Biochemist: The target is a glyoxalase/fosfomycin resistance/dioxygenase domain-containing protein from Campylobacterales.

Target sequence: MKAITLNLAVKDIKETIKYYKENFDFEVQMLVDESKTIFDTQIKEELNYVWAMIHKDNVSLMLQSIESLKEDVGEFFQNLGASLTMYIEVENVDELYLKIKDKVTIYKEIETTWYGQKEFYIKDINGYILGFTSKNS

Starting nanobody, numbered sequentially along the chain: QVQLVESGGGLVQAGGSLRLSCAASGSIDSIVYMGWYRQAPGKERELVAAINTILRAIYYADSVKGRFTISRDNAKNTVYLQMNSLKPEDTAVYYCAALLLNQSGYYWGQGTQVTVSS

Structural biologist: All the structures and binding effects here come from computation rather than measurement.

Biochemist: What does Gly105→His do in the nanobody's CDR3?

Structural biologist: The calculation is essentially indifferent. Glycine only grazes the target's Gln29 and His55, and histidine merely brushes Gln29, so the added ring finds no real partner. The starting design remains the reference, the best so far, on which each round builds.

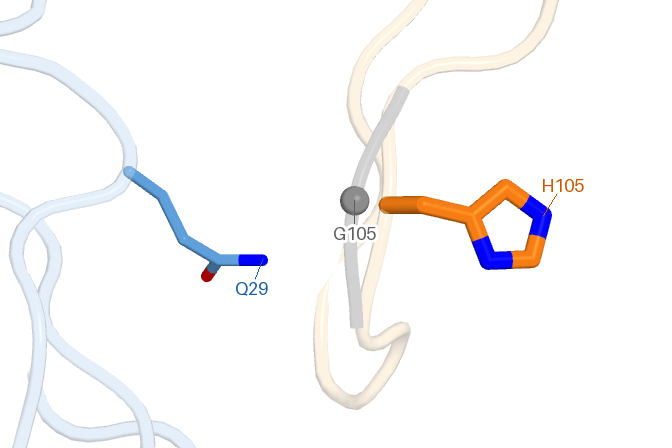
Gly105→His beside the target's Gln29, with the old side chain gray, the new one orange and target residues blue. Here and below, any dashes link polar atoms that lie close in one sampled model; the discussion ignores those that don't recur across predictions.

Biochemist: And Ile58→Asp, in CDR2?

Structural biologist: It is disfavored by the calculation and dropped. Ile58 has only glancing contact with the target's Lys36 and Phe39, yet the aspartate variant cannot be placed reliably. Those light contacts don't explain the result.

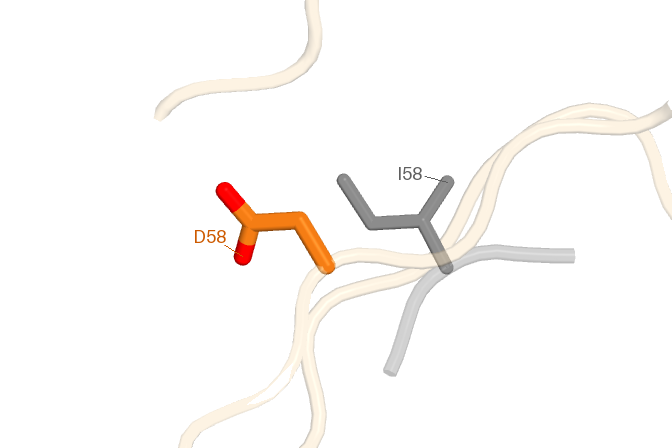
Ile58→Asp, with no target residue near enough to be drawn.

Biochemist: What about Ile51→Val/Asn52→Tyr/Leu55→Lys, all in CDR2?

Structural biologist: The calculation disfavors the set, and its binding mode is uncertain. In the reference, which stands, Ile51 skims the target's Phe39, Asn52 rests against that ring, and Leu55 lies on the target's Val32 and Trp51. A charge on that greasy patch could be costly, as could extra bulk at 52.

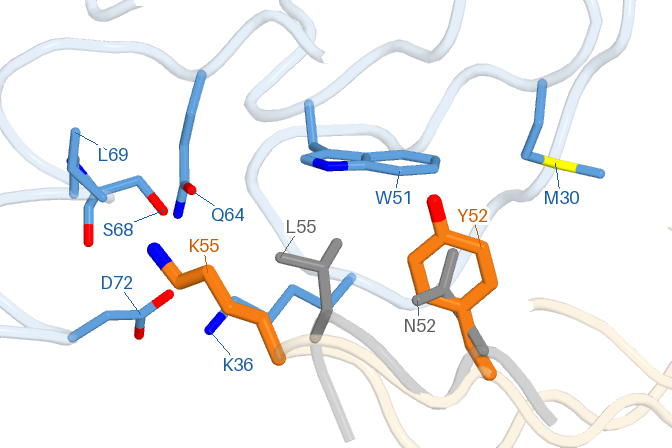
Leu55→Lys and Asn52→Tyr laid onto the earlier design's pose, near target residues including Met30, Lys36 and Trp51.

Biochemist: How does Ile54→Phe fare in the same loop?

Structural biologist: It is favored by the calculation and becomes the reference. Isoleucine sits against the target's Trp51 and Met62; phenylalanine keeps both and also reaches Asn7. Meanwhile the binder's Val32 gains contact with Trp51, and its Leu101 with Met62. The broad aromatic ring probably fills this largely hydrophobic site more completely.

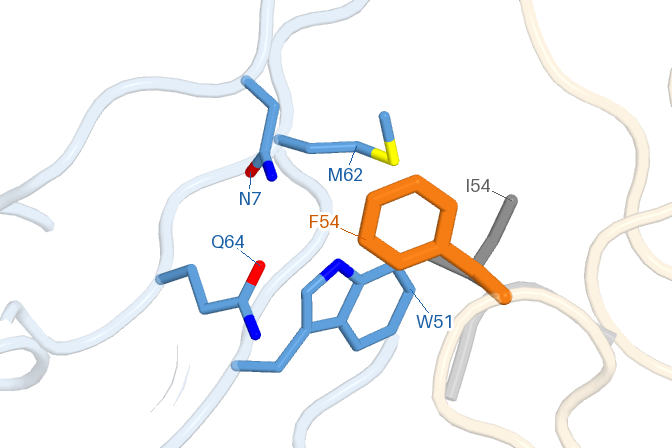
Ile54→Phe among the target's Asn7, Trp51, Met62 and Gln64.

Biochemist: Then Phe54→Ile/Leu101→Ile/Gln103→Glu/Gly105→Pro?

Structural biologist: That is strongly disfavored and discarded, with no dependable model of the complex. It removes the ring at 54 and reshapes residue 101, where leucine meets the target's Thr5, Met53 and Met62. Proline might also constrain CDR3 near the backbone hydrogen bond from Gln103 to the target's Gln29, but these effects can't be separated.

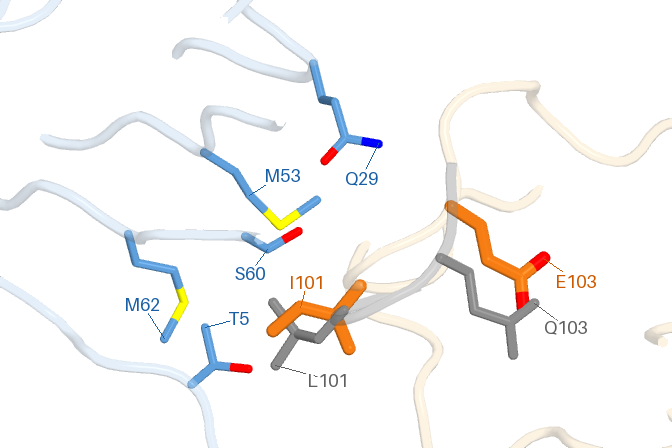
Leu101→Ile and Gln103→Glu with the target's Thr5, Gln29, Met53, Ser60 and Met62.

Biochemist: What happens with Leu101→Arg?

Structural biologist: The calculation sees little difference, so leucine stays. Arginine keeps the target's Thr5 and gives up close contact with Met53 and Met62, while its backbone hydrogen-bonds to Ser60. The polar gain may offset the hydrophobic loss.

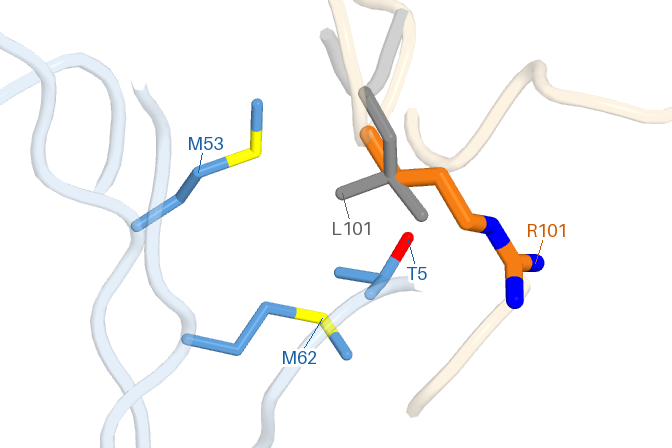
Leu101→Arg near the target's Thr5, Met53 and Met62.

Biochemist: And Phe54→Tyr/Tyr59→Trp/Leu101→Ile?

Structural biologist: This combination is disfavored and set aside, and no trustworthy pose emerges. Each substitution is conservative, but each alters a contact: Phe54 by the target's Trp51, Tyr59 on its Phe39, and Leu101 by its methionines. An added hydroxyl, a larger ring or a shifted branch could each spoil a close fit.

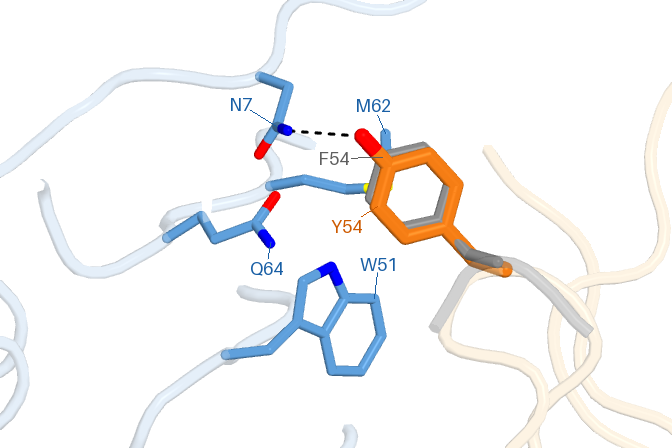
Phe54→Tyr with the target's Asn7, Trp51, Met62 and Gln64.

Biochemist: What does Ser104→Gly do in CDR3?

Structural biologist: It is neither favored nor disfavored, and serine stays. Both residues only brush the target's Gln29, His55 and Asp57. The binder's Asn102 picks up a hydrogen bond to the backbone of the target's Ile4, without evident benefit.

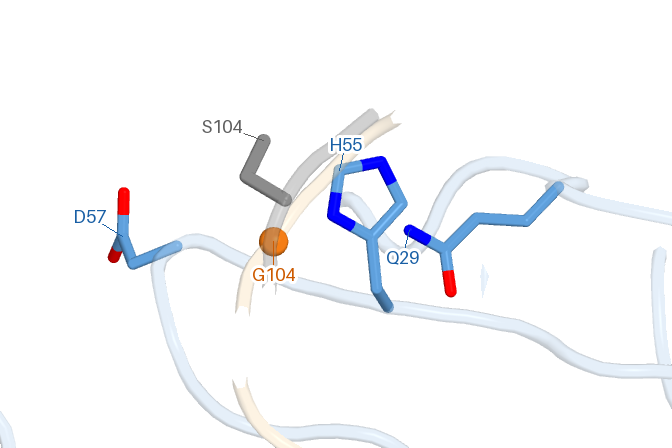
Ser104→Gly near the target's Gln29, His55 and Asp57.

Biochemist: And next door, Gln103→Asp?

Structural biologist: It comes out about level, leaving the reference unchanged. Either residue hydrogen-bonds to the target's Gln29 through its own backbone, which may be why a shorter, charged side chain matters little here.

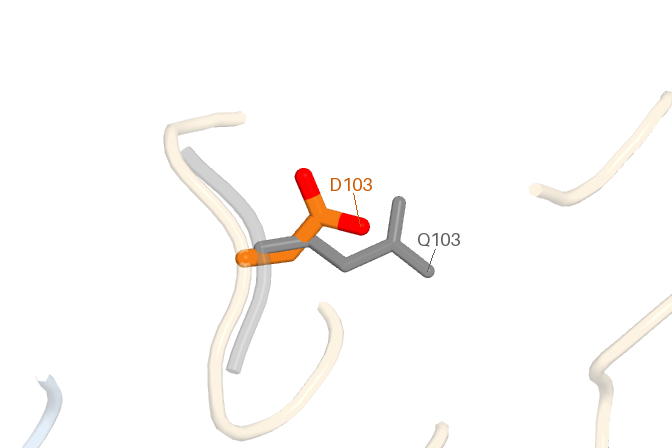
Gln103→Asp, with no target residue close enough to be shown.

Biochemist: How about Tyr33→Leu/Asn52→Val/Ala57→Leu, across CDR1 and CDR2?

Structural biologist: The calculation strongly disfavors it and cannot settle on a pose, so it is dropped. All the original residues lie against the target's Phe39, with Tyr33 also touching Met30. Reshaping them together may crowd that ring, however hydrophobic the replacements are.

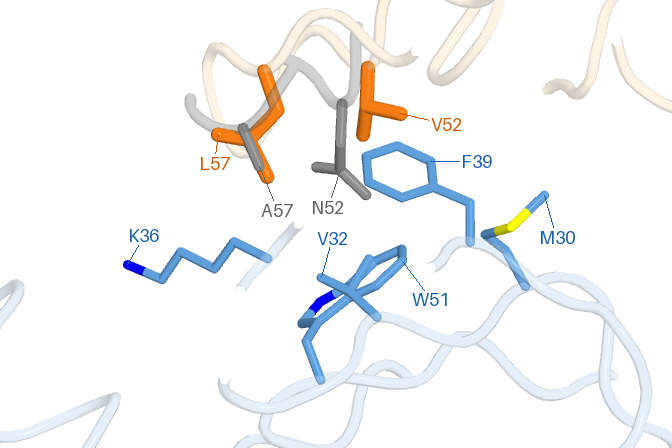
Ala57→Leu and Asn52→Val near target residues including Met30, Val32 and Phe39.

Biochemist: What comes of Leu101→Thr/Gln103→Asp/Ser104→Gly/Gly105→His?

Structural biologist: It is strongly favored by the calculation, and the whole set enters the reference. Thr101 loses the target's Met62 but keeps Thr5 and Met53, adding a hydrogen bond to Thr5 and another, through its backbone, to Ser60. Asp103 trades its bond to the target's Gln29 for contact with Asn58. The backbone of Gly104 now bonds to the target's Gln29 and His55, and His105 bonds to Asn58 and the backbone of Asp57. The binder's Tyr106 loses contact with the target's Met30.

The substitutions at 103, 104 and 105 each make little difference alone, and threonine is never tested alone. They may cooperate to seat CDR3 along this polar surface, but none can take the credit individually.

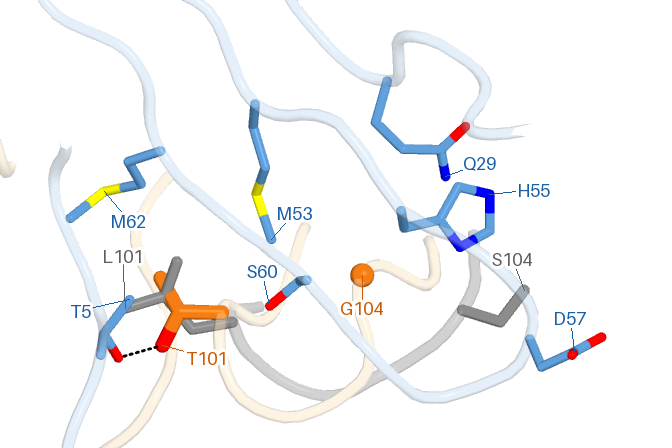
Leu101→Thr and Ser104→Gly with target residues including Thr5, Gln29, His55 and Ser60.

Biochemist: From there, Tyr33→Gln/Phe54→Ile/Gly104→Ser/Tyr106→Ile?

Structural biologist: Strongly disfavored, with no reliable placement, so the reference holds. Aromatic rings vanish from beside the target's Met30 and Phe39, its Trp51, and its Gln29, where Tyr106 both makes contact and hydrogen-bonds to the backbone. Losing Phe54 probably contributes, since isoleucine there is already the less favored residue.

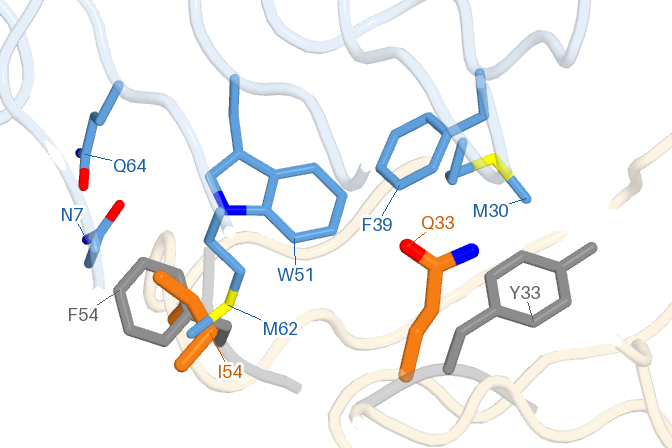
Phe54→Ile and Tyr33→Gln with target residues including Met30, Phe39, Trp51 and Met62.

Biochemist: And Ile51→Leu/Leu55→Trp/Gly104→Val?

Structural biologist: The calculation disfavors this heavily and leaves the pose unresolved; nothing is kept. Ile51 hardly meets the target. Tryptophan may be too large for leucine's place on the target's Val32 and Trp51, and valine may resist the backbone shape that lets Gly104 bond to its Gln29 and His55.

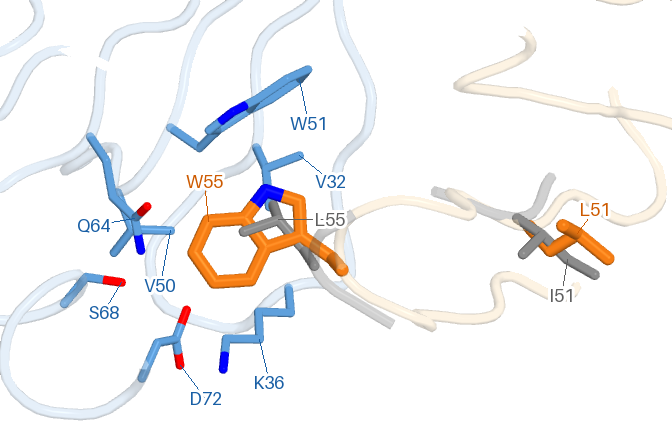
Leu55→Trp and Ile51→Leu near target residues including Val32, Val50 and Trp51.

Biochemist: What about Phe54→Asp/Leu55→Glu/Leu99→Ile?

Structural biologist: These are strongly disfavored together and not retained, and the model of the complex is unreliable. Acids replace the hydrophobic pair on the target's Trp51, and burying their charges would probably be expensive. The change to Leu99, which rests on the target's Gln29 and Met53, could add to the cost.

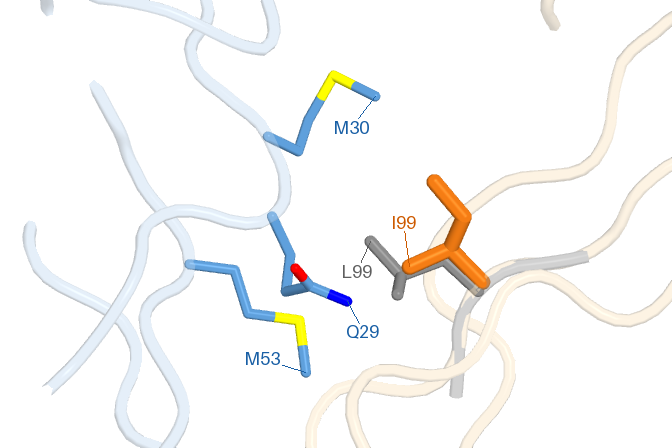
Leu99→Ile laid onto the earlier design's pose, with the target's Gln29, Met30 and Met53.

Biochemist: How does Ile28→Thr/Tyr33→Asn/Met34→Ile do, in and around CDR1?

Structural biologist: The calculation favors it, making this the new reference. Residues 28 and 34 have no consistent target contact before or after. Asn33 keeps the target's Met30 but lets go of Phe39, while the binder's Tyr59 gains contact with the target's Ile38. A smaller residue at 33 might let that target loop settle differently, or the other substitutions might act within the nanobody; the contacts don't decide it.

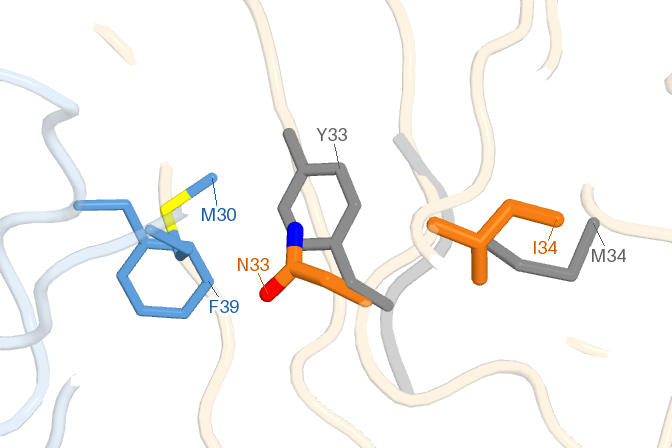
Tyr33→Asn and Met34→Ile with the target's Met30 and Phe39.

Biochemist: And Leu99→Val by itself, in CDR3?

Structural biologist: It is strongly disfavored, so leucine stays. Leucine presses against the target's Gln29 and Met53, whereas the shorter valine scarcely reaches them. The binder's Asp29 also loses its close fit with the target's Lys2, and His105 its bond to the backbone of the target's Asp57. Leucine's reach seems to steady the wider interface.

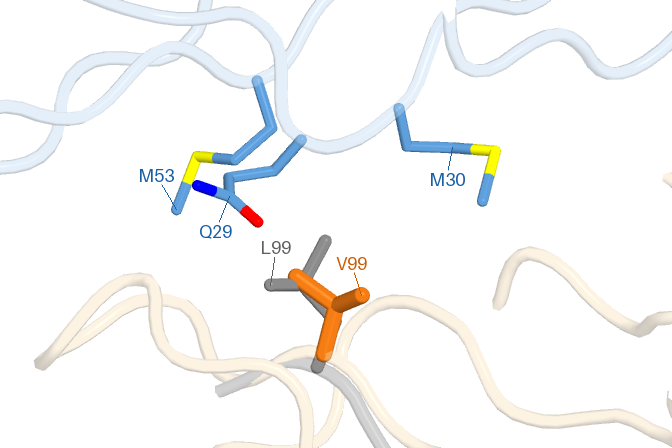
Leu99→Val beside the target's Gln29, Met30 and Met53.

Biochemist: What follows from Asn33→Tyr/Thr101→Leu/Asp103→Glu/Gly104→Ser?

Structural biologist: The calculation disfavors it by a wide margin, and the reference stands. Tyr33 regains the target's Phe39, and Leu101 swaps Met53 for Met62 but forfeits threonine's hydrogen bonds. Where Asp103 now only skims the surface, Glu103 makes backbone bonds to the target's Gln29 and Ser60. Ser104 keeps the Gln29 bond, touches His55 without bonding to it, and bonds to the backbone of Asp57, which His105 releases.

The binder's Asn102 gains a bond to the target's Thr5, while its Asp29 and Tyr106 fit less closely against Lys2 and Gln29. The new contacts apparently fail to compensate for the disturbed arrangement.

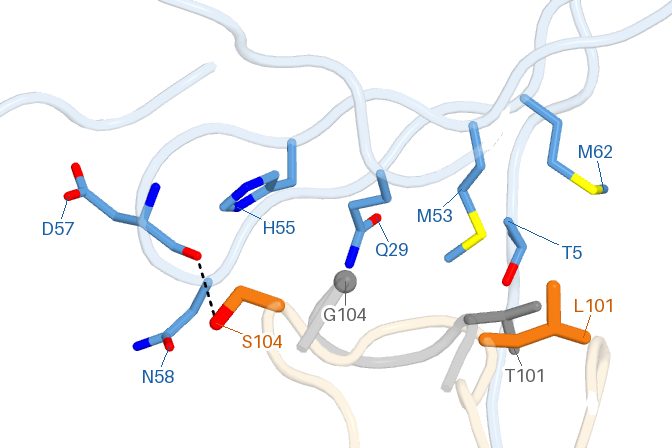
Gly104→Ser and Thr101→Leu with target residues including Thr5, Gln29, His55 and Asp57.

Biochemist: And Ser30→Thr/Leu55→Tyr/Tyr59→Leu/Tyr106→Ile?

Structural biologist: This is strongly disfavored and dropped, with no convincing pose. Ser30 only grazes the target's Ala3, but the others matter to the modelled interface: Leu55 on the target's Val32 and Trp51, Tyr59 on Ile38 and Phe39, and Tyr106 at Gln29. Added bulk at 55 or either lost ring could be responsible.

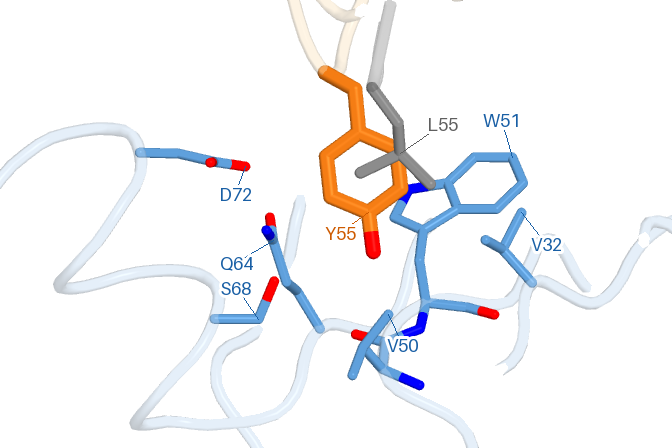
Leu55→Tyr near target residues including Val32, Val50 and Trp51.

Biochemist: Which design is best overall?

Structural biologist: The one carrying Ile28→Thr/Tyr33→Asn/Met34→Ile/Ile54→Phe/Leu101→Thr/Gln103→Asp/Ser104→Gly/Gly105→His. The calculation strongly favors it over the start and models its interface with confidence.

Its sequence: QVQLVESGGGLVQAGGSLRLSCAASGSTDSIVNIGWYRQAPGKERELVAAINTFLRAIYYADSVKGRFTISRDNAKNTVYLQMNSLKPEDTAVYYCAALLTNDGHYYWGQGTQVTVSS

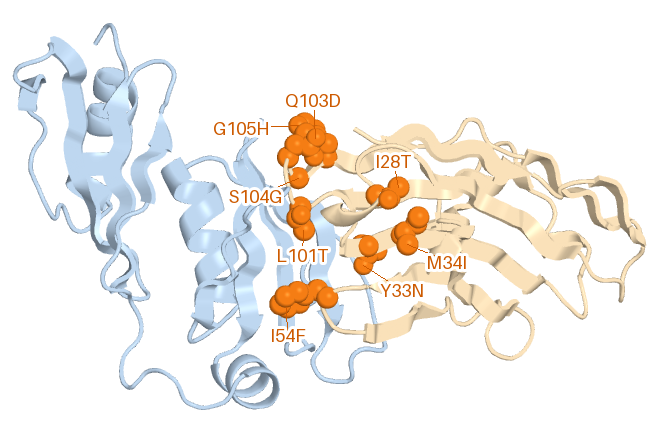
The whole final complex, with the target pale blue, the binder pale orange and side chains that differ from the start as orange spheres.

Biochemist: So what does this target want from a binder?

Structural biologist: The predictions favor well-fitted hydrophobic side chains alongside a hydrogen-bonded CDR3. The clearest single-position evidence supports phenylalanine at binder position 54, against the target's Asn7, Trp51 and Met62, and leucine at 99, long enough to reach Gln29 and Met53.

In the favored model, the binder's Leu55 and Val32 also cover the target's Trp51, while Ala50, Asn52, Ala57 and Tyr59 surround its Phe39. The binder's Asn33 meets the target's Met30, and its Asp29 forms a salt bridge with Lys2. In CDR3, the predictions favor Thr101, Asp103, Gly104 and His105 as a group, with Tyr106 retained, facing the target's Thr5, Gln29, His55, Asp57, Asn58 and Ser60.

They argue against shortening Leu99 or putting aspartate at 58. More tentatively, because the evidence comes from combined substitutions, they discourage charges at 54 or 55, large rings at 55, crowding around the target's Phe39, replacing Gly104, and removing the tyrosines at 59 and 106.